We start with a nanobody whose binding loops, with some help from its framework, lie against a largely hydrophobic set of strands on a metallo-beta-lactamase domain-containing protein from the Terrabacteria group.

The target: MANELSGNVKPIAPGDRIEAAGIKIEAVPAYNTVESRLEAHPQRNRWVGYVLELGGRTYYHAGDTDHLPELERLRSEVAFVPIGGTFTMDADEAAGLVKKISPKVAVPMHYGFVVGSKTDAQRFKKAARPVEVAILTPTNAFKQ

The starting nanobody: EVQLVESGGGLVQAGGSLRLSCVASGITISNNLLAWYRQPPGNERDWVATIIGSLTLYADSVKGRFTVSRDNAKNTLYLQMNSLEPEDTATYYCWDLNNNIWGQGTLVTVSS

Every structure and outcome here is a computer prediction, not a measurement. Numbering is sequential along each chain, and residues are the binder's unless marked as the target's.

L33 in CDR1 sits centrally, near target Y50. CDR2 reaches toward target H61 and F80, while CDR3 covers target I12, I18 and I25. Each candidate makes swaps in the best design so far, our template.

The first candidate combines L33I and N100K. L33 rests on target I25, Y50 and L52, while N100 grazes target V9. It is predicted to bind far worse. No reliable pose emerges, so contacts cannot tell us why.

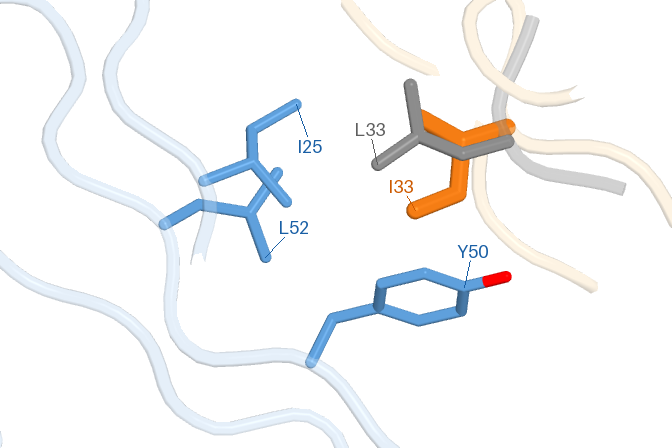
L33I beside target I25, Y50 and L52, with the old side chain gray, the new one orange and the target blue. Only one of the repeated predictions is pictured each time, with dashes for its possible hydrogen bonds; only those that persist from model to model count as bonds in the text.

Next come S54P and L97F. S54 has no lasting contact, and L97 lies against target I12, I18, I25 and Y50. Predicted binding is improved, and both swaps enter the template. P54 meets target F80, M109 and L136, with a backbone hydrogen bond to target F142. F97 keeps leucine's partners and adds target A27. Either could help by burying more hydrophobic surface.

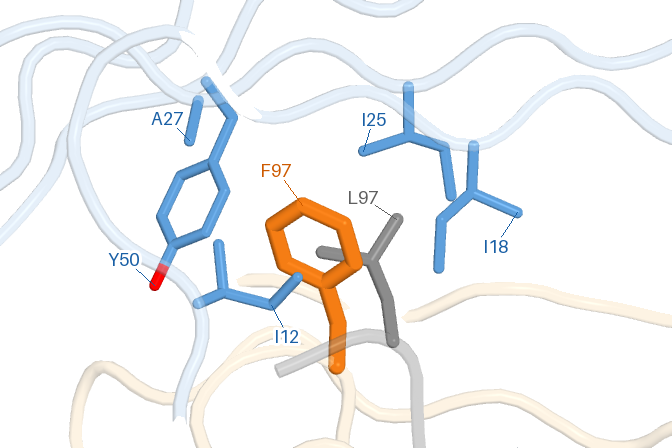
L97F among target I12, I18, I25, A27 and Y50.

Now take G53E and L55F. G53 skims target H61, and L55 leans on target Y59 and F80. This candidate is expected to be a stronger binder and becomes the template. E53 makes a backbone hydrogen bond with target H61, while F55 trades target Y59 for target H61 and F142. The bond or the broader ring may be responsible.

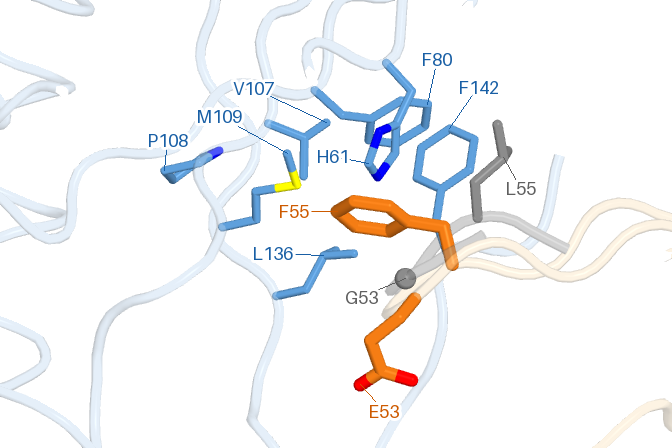
G53E and L55F near target H61, F80 and F142.

What about E53D with F97P? E53 holds that bond to target H61, and F97 fills the isoleucine-rich patch. The pair is expected to hurt. D53 keeps the bond, but P97 reaches only target I25, which points to lost packing.

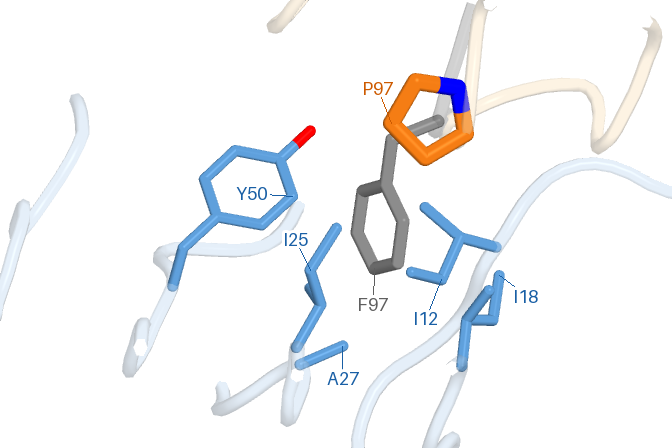
F97P beside target I12, I18, I25, A27 and Y50.

Here L33I is paired with N99Q. L33 contacts target I25, Y50 and L52, and N99 touches target V9. Predicted binding is greatly reduced. The pose shifts, I33 retains only target Y50, and Q99 hardly reaches its partner. Both L33I candidates fare badly, suggesting that branching close to the backbone fits poorly here, though neither isolates it.

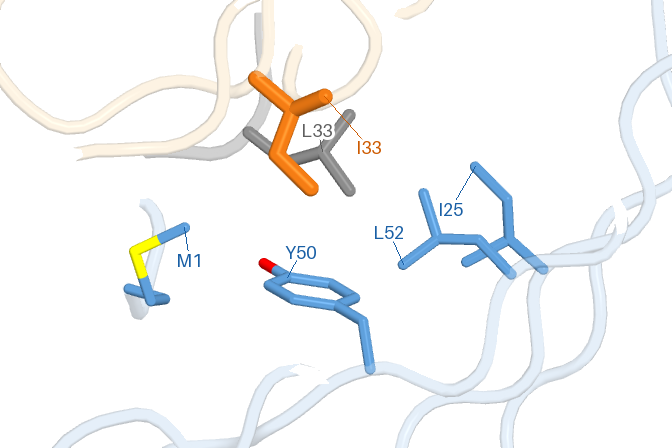
L33I with target I25, Y50 and L52.

Consider L57S and N98L. L57 covers target L54, Y59 and Q144, while N98 hydrogen-bonds to target Y50 and, backbone to backbone, target I12. The result is predicted to bind much more weakly. In a different pose, S57 bonds to target R57 and L98 merely brushes target H61. Two anchors have probably gone together.

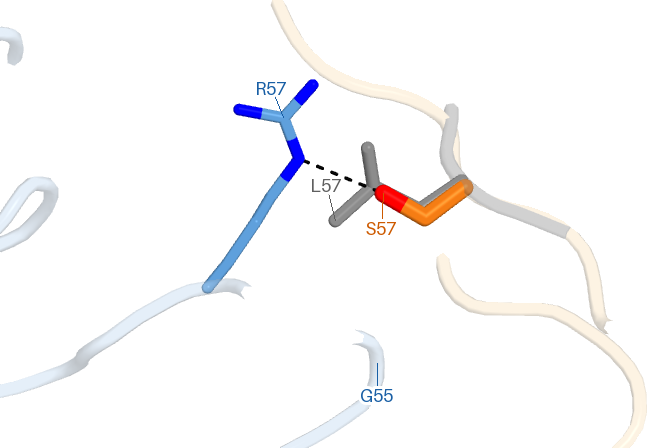
L57S near target G55 and R57, with the old binder laid onto the new pose.

The next candidate carries N32H and F55L. N32 grazes target Y50, and F55 lies on target H61, F80 and F142. It is predicted to bind more tightly, so both swaps carry forward. H32 still only grazes target Y50, and L55 returns to target Y59 and F80. The contacts don't explain the gain, but the ring at 55 appears dispensable.

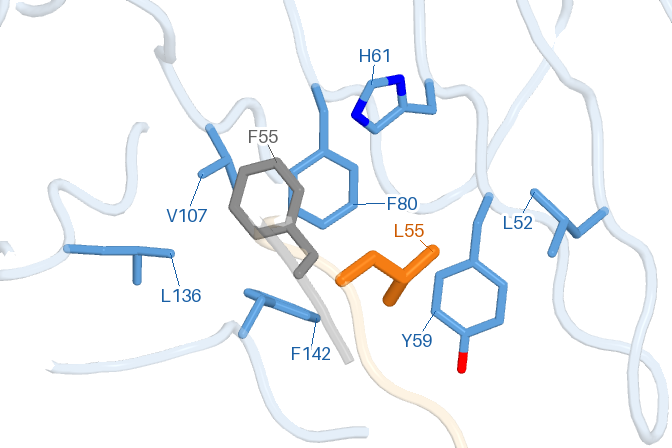
F55L among target Y59, H61, F80 and F142.

Then we have L57G and Y58R. L57 sits on target L54, Y59 and Q144, and Y58 has a backbone hydrogen bond with that same glutamine. This is expected to be a much weaker binder. Neither replacement holds a steady contact. Glycine removes the hydrophobic side chain and may also loosen the strand.

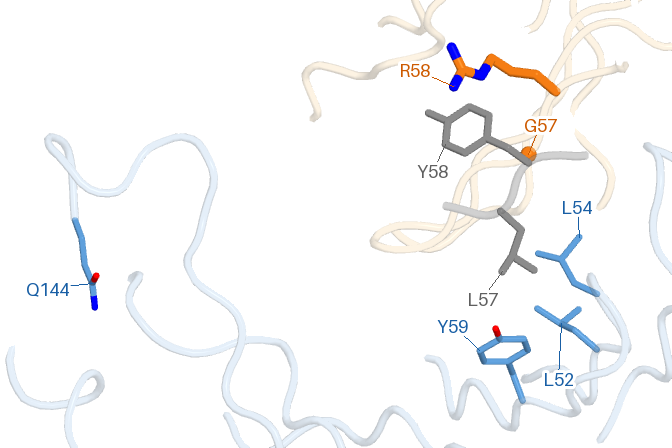
L57G and Y58R beside target L54, Y59 and Q144.

Now for H32Y and N100F. H32 brushes target Y50, and in this template N100 rests on target I12 and I18. Predicted binding is sharply reduced. Y32 finds no steady partner and F100 keeps both isoleucines, but the pose shifts and V2, Y37 and W95 lose packing. The added bulk may displace the nanobody.

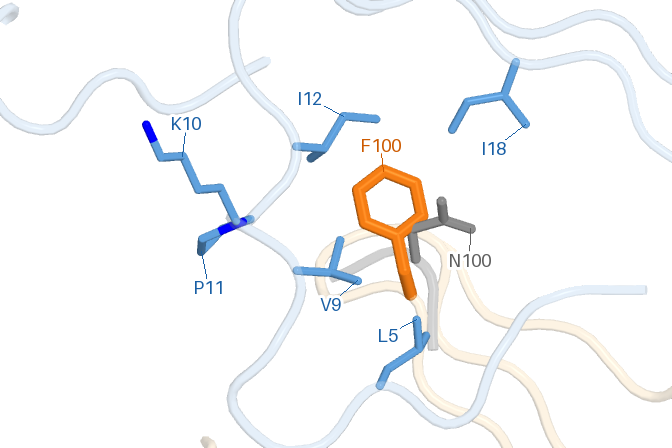
N100F near target V9, I12 and I18.

Another candidate joins P54I to N98M. P54 nestles against target F80, M109 and L136, and N98 bonds to target I12 and Y50. It is predicted to bind far worse. The pose shifts, with I54 on target L136, T137 and P138. M98 keeps the backbone bond but loses the hydrogen bond to target Y50. Both proline's compact ring and asparagine's polar tip may matter.

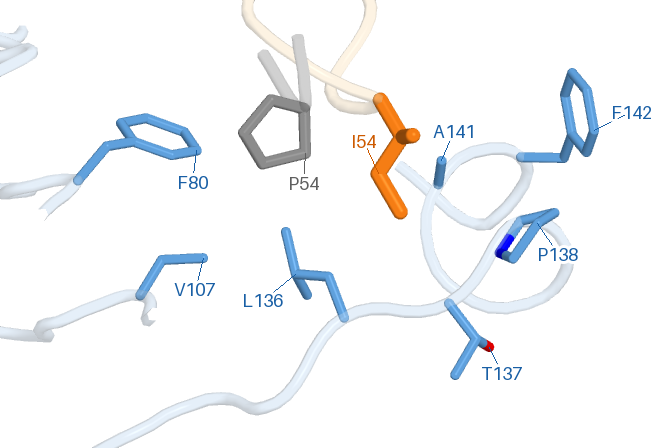
P54I with target F80, L136, T137 and P138.

Turn to E53Y and N99M. E53 has its backbone bond with target H61, and N99 touches target V9. Predicted binding is essentially unchanged, and the template stays. Y53 preserves the bond, as aspartate does, so it seems to tolerate varied side chains. M99 adds target P11, perhaps offset by packing lost at V2 and L57.

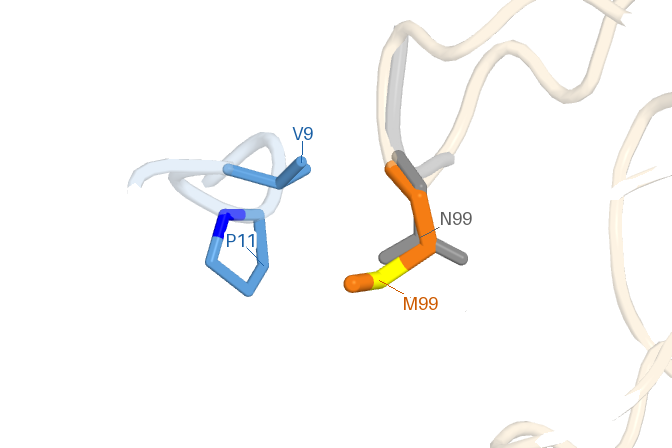
N99M beside target V9 and P11.

With P54T and F97L, we alter the proline on target F80, M109 and L136 and the ring in the isoleucine patch. These swaps are expected to hurt badly. T54 scarcely reaches target F80, and L97 loses target I18 and A27. Thinner packing in both loops is the likely cause.

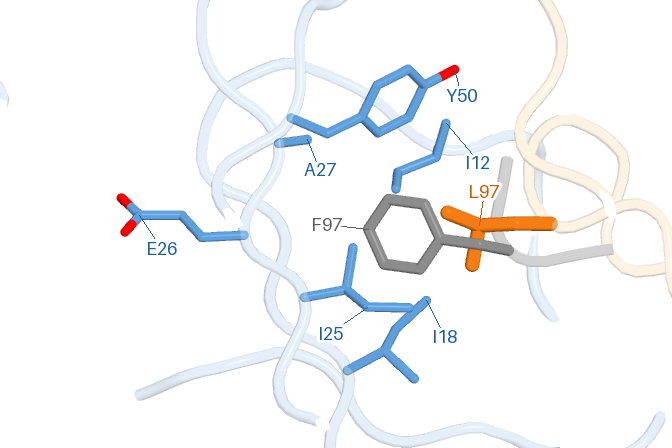
F97L among target I12, I18, I25, A27 and Y50.

How about F97R and I101L? F97 spans target I12, I18, I25, A27 and Y50, and I101 meets target V9. This candidate is predicted to bind much more weakly. R97 keeps only target I12 and I18, and L101 has no stable contact. A charged group probably suits this greasy patch poorly.

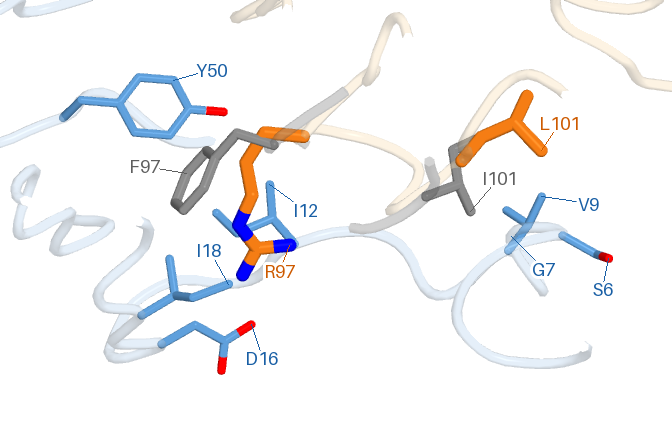
F97R and I101L near target V9, I12, I18 and Y50.

We also pair T56S with F97L. T56 skims target F142 and Q144, while F97 occupies its usual patch. The design is expected to be a weaker binder. S56 remains peripheral, and L97 loses target I12 and A27. Again, leucine seems too small to match phenylalanine.

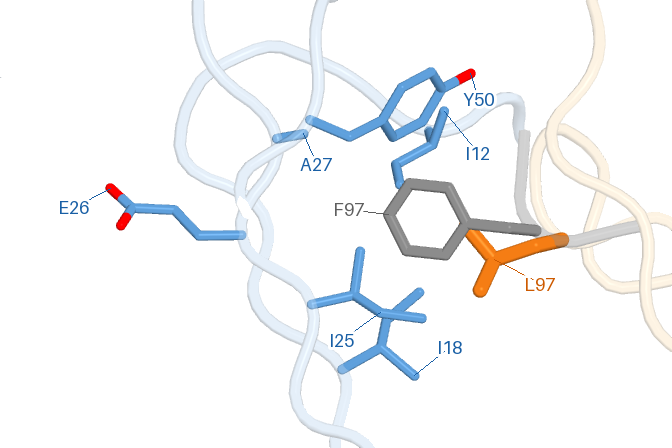
F97L against target I12, I18, I25, A27 and Y50.

Now take T56D and N100K. T56 lightly touches target F142 and Q144, and N100 lies on target I12 and I18. Predicted binding is greatly reduced. D56 grazes target N140, and K100 forms a salt bridge with target D16 but leaves target I12. The pose shifts, and I52, L55 and W95 each lose a partner. The bridge apparently cannot compensate.

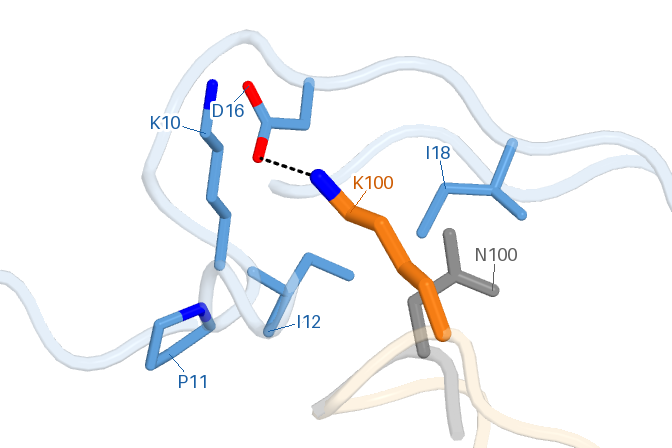
N100K beside target I12, D16 and I18.

The best design is therefore the seventh candidate, which carries N32H, G53E, S54P and L97F, with position 55 back to leucine. It is predicted to bind far better than the start, with a confidently modelled interface.

Its sequence: EVQLVESGGGLVQAGGSLRLSCVASGITISNHLLAWYRQPPGNERDWVATIIEPLTLYADSVKGRFTVSRDNAKNTLYLQMNSLEPEDTATYYCWDFNNNIWGQGTLVTVSS

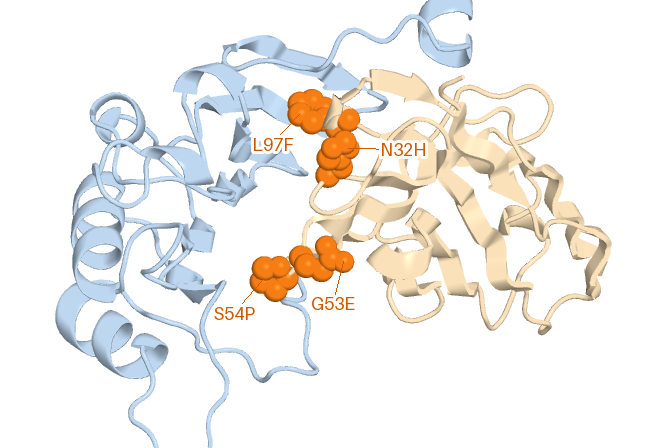
The final complex, with the target pale blue, the binder pale orange and the changed side chains as orange spheres.

So what does this target want? Because the swaps come in pairs, individual preferences are inferences. The predictions favor well-fitted hydrophobic side chains: phenylalanine at 97 over the target's isoleucines, proline at 54 against target F80, M109 and L136, and leucines at 33 and 57. They also favor asparagine at 98, bonded to target Y50, and intact backbone bonds at 53 and 58. The side chains at 53 and 99 look more forgiving. The predictions argue against isoleucine at 33, isoleucine or threonine at 54, shrinking 57 or 97, charge at 97, a nonpolar residue at 98, and lysine or phenylalanine at 100.